Substitutions in a minibinder against a DUF600 family protein

The target is a DUF600 family protein from Saccharopolyspora.

Target sequence: MTAPLQLSPEQQNELLSDLTLRLVEALPEQGWTKLVLEYRHVGKHIQTSVGLITENNEIQHWDPPAYIWRYFQTLRHGMYTEGQGTWFSIQFTVDQPDTYRVQYNYEVEPKWGTPSAEEFQVDLERYPRTDEHMPAWFREKIS

Starting binder sequence: DWVVEFEFFGPSFKEEVEETIKIIEEILKKNGLTYNFKEKSKILISKNGLRLILTDEEFDILF

Predicted starting complex, target first:
Amino acid sequence: MTAPLQLSPEQQNELLSDLTLRLVEALPEQGWTKLVLEYRHVGKHIQTSVGLITENNEIQHWDPPAYIWRYFQTLRHGMYTEGQGTWFSIQFTVDQPDTYRVQYNYEVEPKWGTPSAEEFQVDLERYPRTDEHMPAWFREKIS
Amino acid sequence: DWVVEFEFFGPSFKEEVEETIKIIEEILKKNGLTYNFKEKSKILISKNGLRLILTDEEFDILF
């Protein structure tokens, strides 16, 4: 498959807004203040994390609908910039009742179980990086 | 193949892992696929996580 175009800022916002709507629809009406999703990805290696913060500031696990993870795949693919790769992880936060915040990580090695060297090579093949856009920790994985 | 890891928090880890496995099995079954959760080369359960090895087809259905 060829990815002909990057997602525009508007398209990115539409995806994030739709994702928020889907998450809020699945969440309880009350009892929570914040939902935090972490999604970490390189090559064919993905790690997910879900934390639901209650009104008592306790962290609970919550199972989102499985399809919501596709939003992050679509974003990661659509945010590739020629020669610069794409992000390695995203933290997506929904504050009660329906406000989202997003943080993309392009620079720091995600906290994950060690992906194999092959996965970094696969990712580099799909999302090429010039030398100046290759973090030192990433370079160490493929050398 | 794909490596997919789920990180879990809180005291109900065993129940949460079992529920996640059940959800995945249901989705795959509805799409005509069966996943062998007893094959140790394809599933690893740790203190705070679940790791699955998925074919491209299984991954595309789930993610």

All structures here, and the effect of every substitution, are computed predictions rather than measurements.

1. E5K reverses a charge on the binder's first strand, where Glu5 hydrogen-bonds to target His45 and Gln47 and pairs its backbone with target Ile46 and Thr48. According to the prediction, the variant binds worse than its parent, the starting design. Lys5 keeps the backbone pairing but only rests against His45 and Gln47. The lost side-chain bonds probably outweigh a new one from binder Glu7 to Gln47.

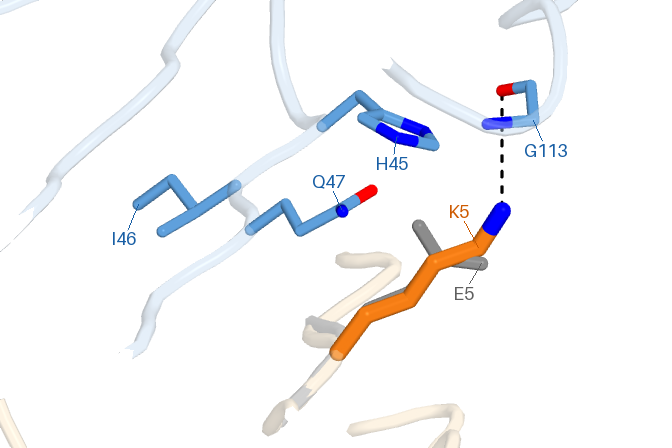
E5K near target His45, Ile46 and Gln47, with the old side chain gray, the new one orange and target residues blue. Here and below, any dashes link polar atoms that lie close in one sampled model; the text goes by what most predictions agree on, which may be fewer bonds.

2. W2I replaces a first-strand tryptophan that lies against target His41, Lys44 and Ile46. Of the two designs, the better predicted binder is the parent, by far. The variant cannot be placed reliably on the target, which suggests that isoleucine cannot stand in for the broad indole ring.

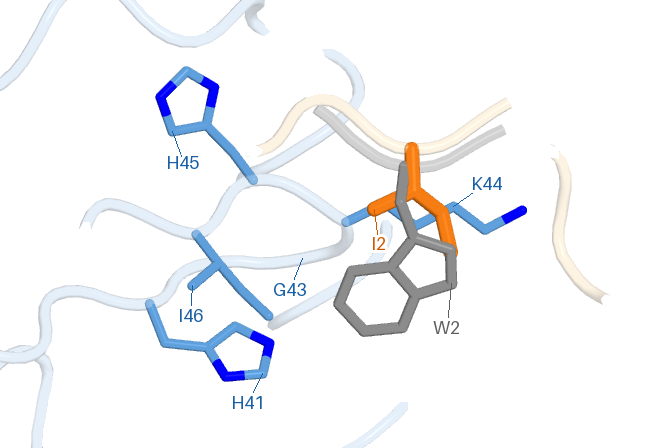
W2I beside target His41, Lys44 and Ile46.

3. D56M removes an aspartate in the binder's second helix that forms a salt bridge with target Lys44. Under this substitution, the interface is expected to become neither stronger nor weaker, and the parent is kept. Met56 only grazes Lys44, so the bridge seems to contribute little, as is common for charge pairs that compete with water.

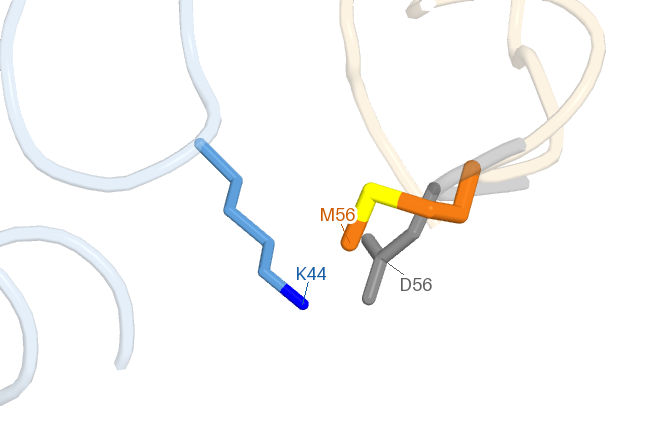
D56M beside target Lys44.

4. W2Q puts a polar amide where binder Trp2 meets target His41, Lys44 and Ile46. The model says this greatly weakens the interface. No dependable bound arrangement emerges, plausibly because glutamine offers much less flat, nonpolar surface.

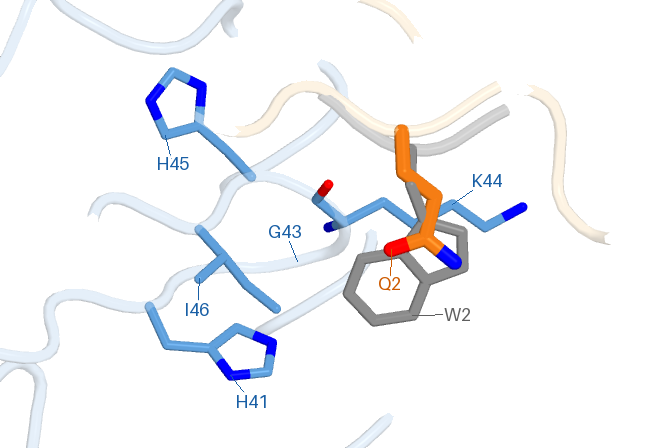
W2Q with target His41, Lys44 and Ile46.

5. E5R exchanges binder Glu5, the hydrogen-bond partner of target His45 and Gln47, for arginine. The variant is predicted to bind worse than the parent. Arg5 retains the backbone pairing and touches target Gln47 and Gly113, but makes neither side-chain bond. As with lysine, a hydrogen-bond donor appears to be a poor replacement for an acceptor here.

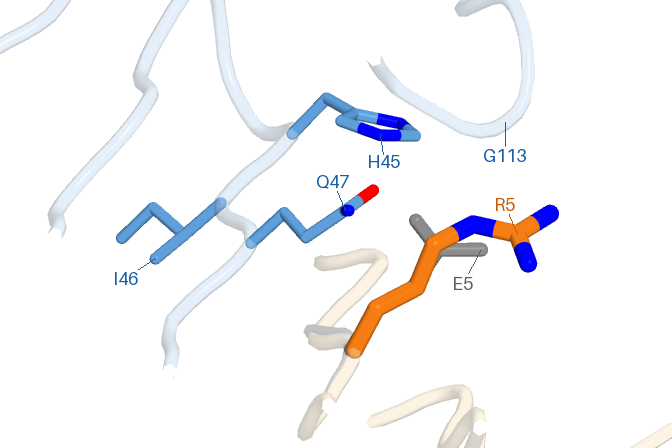
E5R among target His45, Ile46, Gln47 and Gly113.

6. V3Q alters a first-strand valine that leans on target His45 and pairs its backbone with target Lys44 and Ile46. Between parent and variant, the prediction favors the parent. Gln3 keeps these contacts and adds a hydrogen bond to His45, while binder Glu5 loses its own. The two side chains may compete for the histidine, with glutamine displacing the better partner.

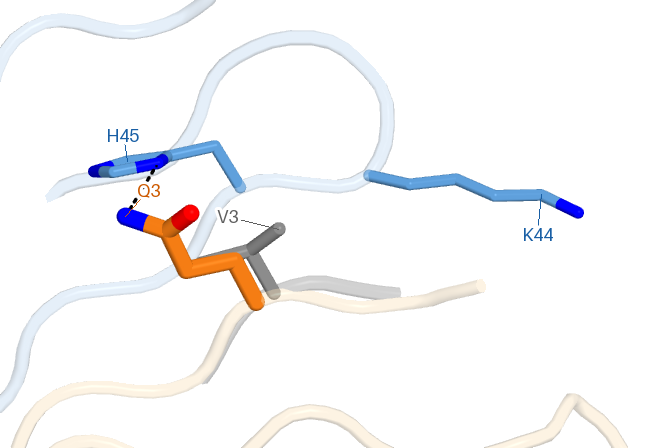
V3Q beside target Lys44 and His45.

7. E16Q neutralizes a glutamate in the binder's first helix that rests on target His61. The modelled interface stays about as strong, and the substitution is not retained. Gln16 still meets His61, so that contact evidently needs no charge. Binder Val4 and Phe63 also reach target Ile46, without clear benefit.

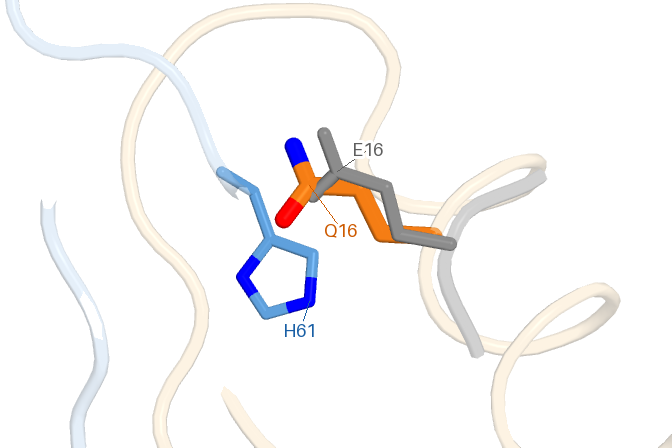
E16Q beside target His61.

8. W2Q and E19T together replace binder Trp2, which contacts target His41, Lys44 and Ile46, and first-helix Glu19, which only brushes target Asp63. The model says the pair severely weakens the interface. The binder's placement becomes uncertain, as with W2Q alone, so losing tryptophan is probably explanation enough. The effect of E19T remains unknown.

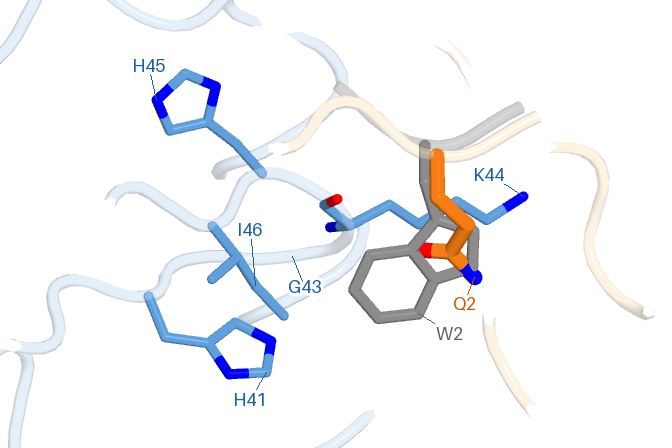
W2Q near target His41, Lys44 and Ile46.

9. F63M changes the binder's last residue, whose ring lies on target Trp69 and whose backbone hydrogen-bonds to target Arg70 and Gln73. According to the prediction, the variant binds better, and it becomes the parent. Met63 touches both target Ile46 and Trp69 and keeps the bond to Gln73. Its flexible, nonpolar chain may fit this patch more comfortably than a rigid ring.

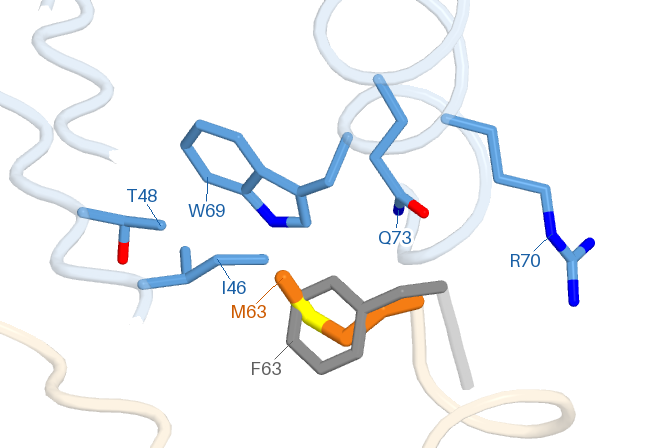
F63M among target Ile46, Trp69, Arg70 and Gln73.

10. G49I adds a branched side chain to the binder's third strand, where Gly49 has no lasting contact with the target. Of the two, the parent is much the better predicted binder. The variant has no reliable bound position, and lost contacts at this site cannot explain why. The added bulk might disturb the binder's own fold.

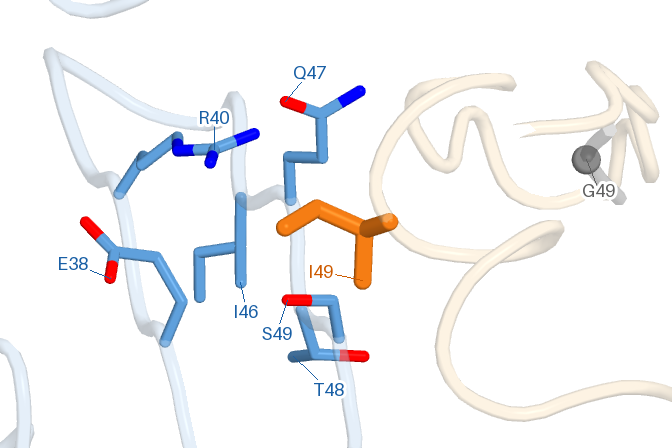
G49I overlaid on the parent's pose, near target Arg40, Gln47, Thr48 and Ser49.

11. W2A trims binder Trp2 to a methyl group, removing the ring that spans target His41, Lys44 and Ile46. The interface is expected to become far weaker. Again no trustworthy complex results. Since small, polar and branched replacements fare alike, the large ring probably serves as an anchor.

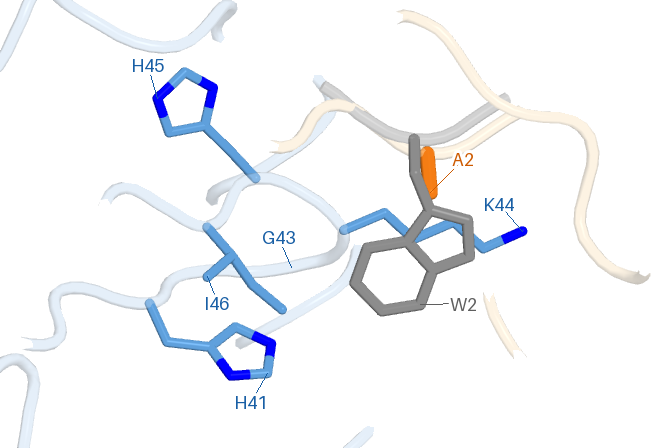
W2A beside target His41, Lys44 and Ile46.

12. E16T places a short, neutral side chain where binder Glu16 meets target His61. The model says the interface is left essentially intact, and the parent stays. Thr16 maintains the histidine contact, as glutamine does, which may be why little changes.

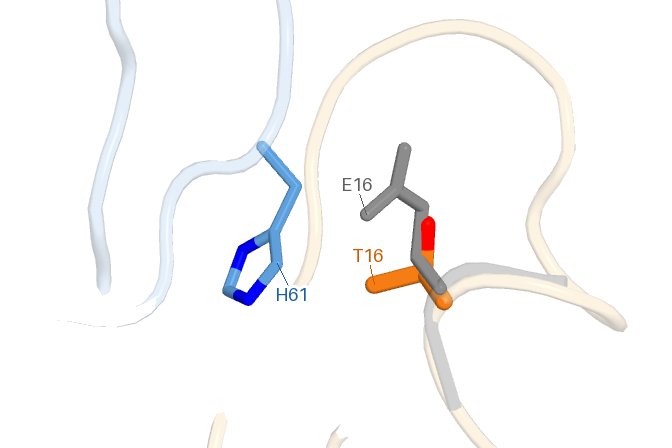
E16T beside target His61.

13. L62F enlarges a second-helix leucine that scarcely reaches target Ala66. The variant is predicted to bind less well than the parent. Phe62 actually makes fuller contact with Ala66, so the contacts alone do not explain the result. The ring may crowd the end of the binder's helix.

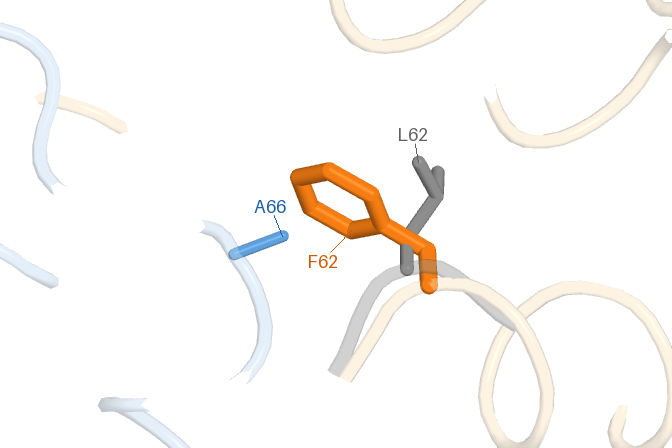
L62F beside target Ala66.

14. E16D shortens binder Glu16, which lies against target His61, while preserving its charge. Of the two, the better predicted binder is the variant, so E16D joins F63M in the parent. Asp16 touches the same histidine, leaving the cause unclear. Because glutamine and threonine bring no gain, short reach and negative charge may help only in combination.

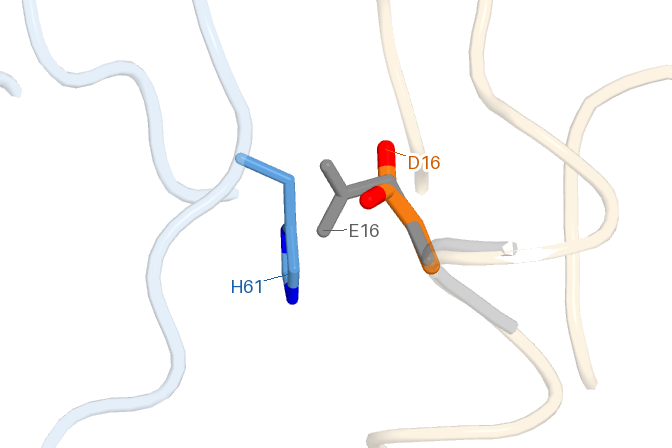
E16D beside target His61.

15. E7N and F59I alter two separate patches. First-strand Glu7 forms a salt bridge with target Arg40, pairs with Thr48 and touches Ser49, while second-helix Phe59 rests on target Ile46 and Gln73. The computed interface becomes neither stronger nor weaker, and neither substitution is kept. Asn7 trades the bridge for a hydrogen bond to target Gln47, Ile59 makes no steady contact, and binder Glu5 loses its bond to target His45. Either the lost contacts matter little or the new ones offset them.

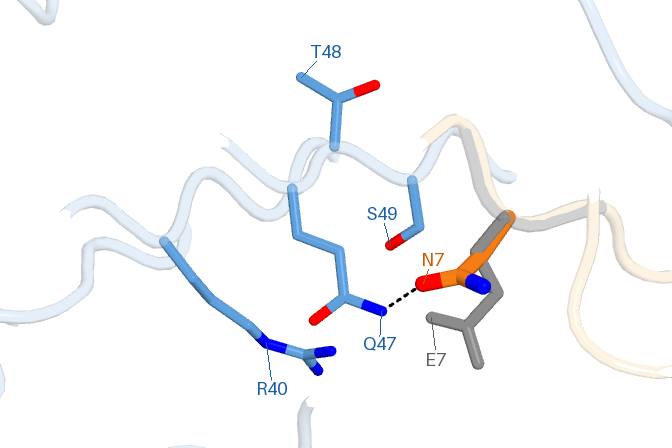
E7N among target Arg40, Gln47, Thr48 and Ser49.

16. V3E and T20Y replace binder Val3, which leans on target His45, and first-helix Thr20, which hydrogen-bonds to target His61 and Asp63. The model says the pair weakens the interface. Glu3 bonds to His45 while binder Glu5 loses that bond, echoing V3Q, and Tyr20 merely lies against Asp63. Either disruption could be responsible.

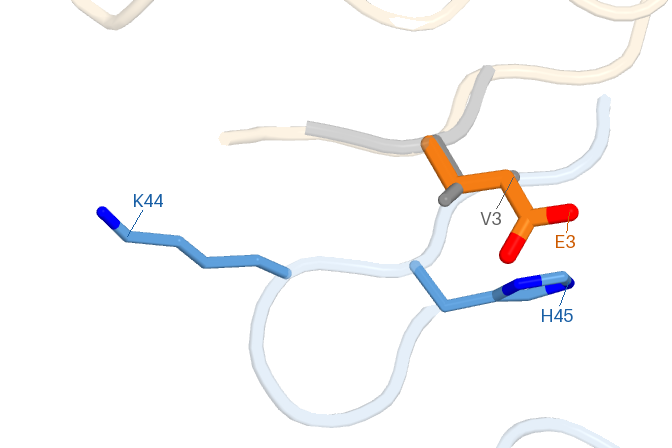
V3E beside target Lys44 and His45.

17. L62Y introduces a phenol ring where binder Leu62 lightly touches target Ala66. According to the prediction, the variant binds far worse than the parent. Its placement is too uncertain to assign contacts. Taken with L62F, this suggests that aromatic bulk fits poorly here, and the hydroxyl may add a further cost.

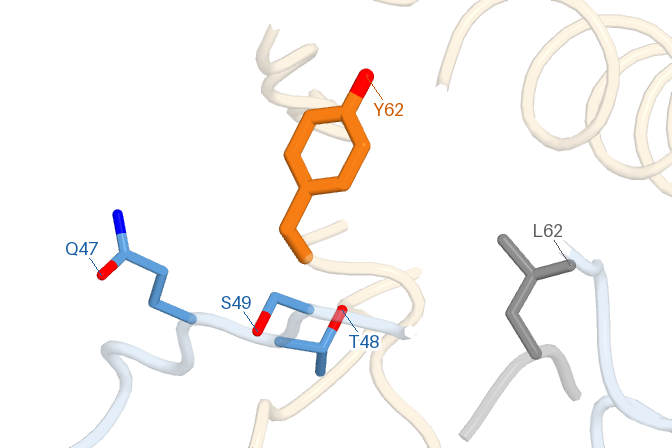
L62Y overlaid on the parent's pose, with target Gln47, Thr48 and Ser49.

18. E5D and F9L shorten binder Glu5, which in this parent hydrogen-bonds to target His45 and touches Gln47, and replace binder Phe9, a loop residue resting on target Ser49. The better predicted binder of the two designs is the variant, and both substitutions are carried forward. Asp5 keeps the His45 bond and the strand pairing, while Leu9 lies against target Ile59. A less flexible acid or the pairing of two aliphatic side chains could help, but their shares cannot be separated.

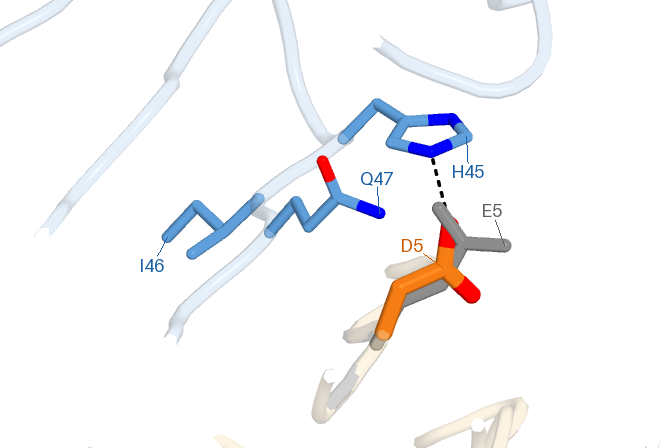
E5D beside target His45, Ile46 and Gln47.

19. V3I and D60P enlarge binder Val3, next to target His45, and replace second-helix Asp60, whose backbone hydrogen-bonds to target Arg70. Under these substitutions, the interface is expected to become far weaker, so the parent stands. Both positions keep their contacts, but binder Leu9 and Asp16 leave target Ile59 and His61, and binder Met63 loses a backbone bond to Arg70. Proline may distort the helix and shift the binder, although V3I could also contribute.

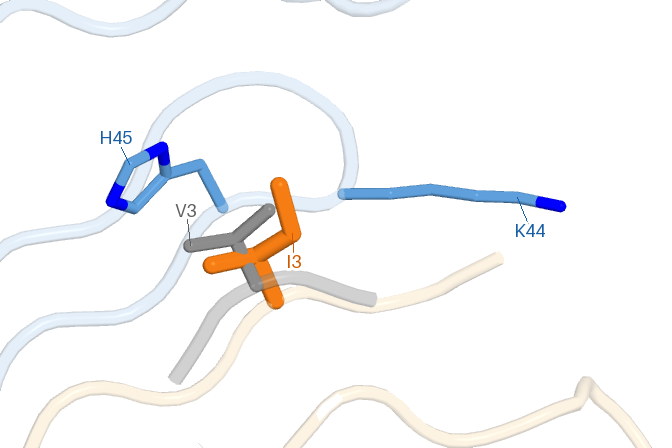
V3I beside target Lys44 and His45.

The best design carries E5D, F9L, E16D and F63M. Its interface is modelled with confidence, and it is predicted to bind far better than the starting design.

Final binder sequence: DWVVDFEFLGPSFKEDVEETIKIIEEILKKNGLTYNFKEKSKILISKNGLRLILTDEEFDILM

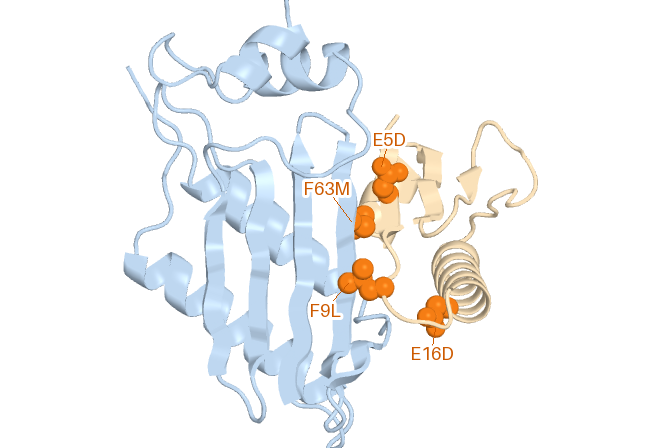
The final complex, with the target pale blue, the binder pale orange and side chains that differ from the start as orange spheres.

The predictions favor a binder whose first strand pairs with the target backbone at Lys44, Ile46 and Thr48. On that strand they favor tryptophan at position 2, valine at 3 and an acid at 5 to hydrogen-bond with target His45. Binder Asp5 does best, in company with Leu9 against target Ile59. Elsewhere they prefer aspartate at 16 against target His61 and flexible, nonpolar methionine at 63 against target Ile46 and Trp69. Binder Thr20 may be worth keeping for its hydrogen bonds, whereas the salt bridge from binder Asp56 appears dispensable.

Within the binder, the predictions disfavor losing Trp2, a positive charge at 5, isoleucine at 49 and aromatic rings at 62. They also argue against polar side chains at 3 that compete for target His45 and, less certainly, against proline at 60.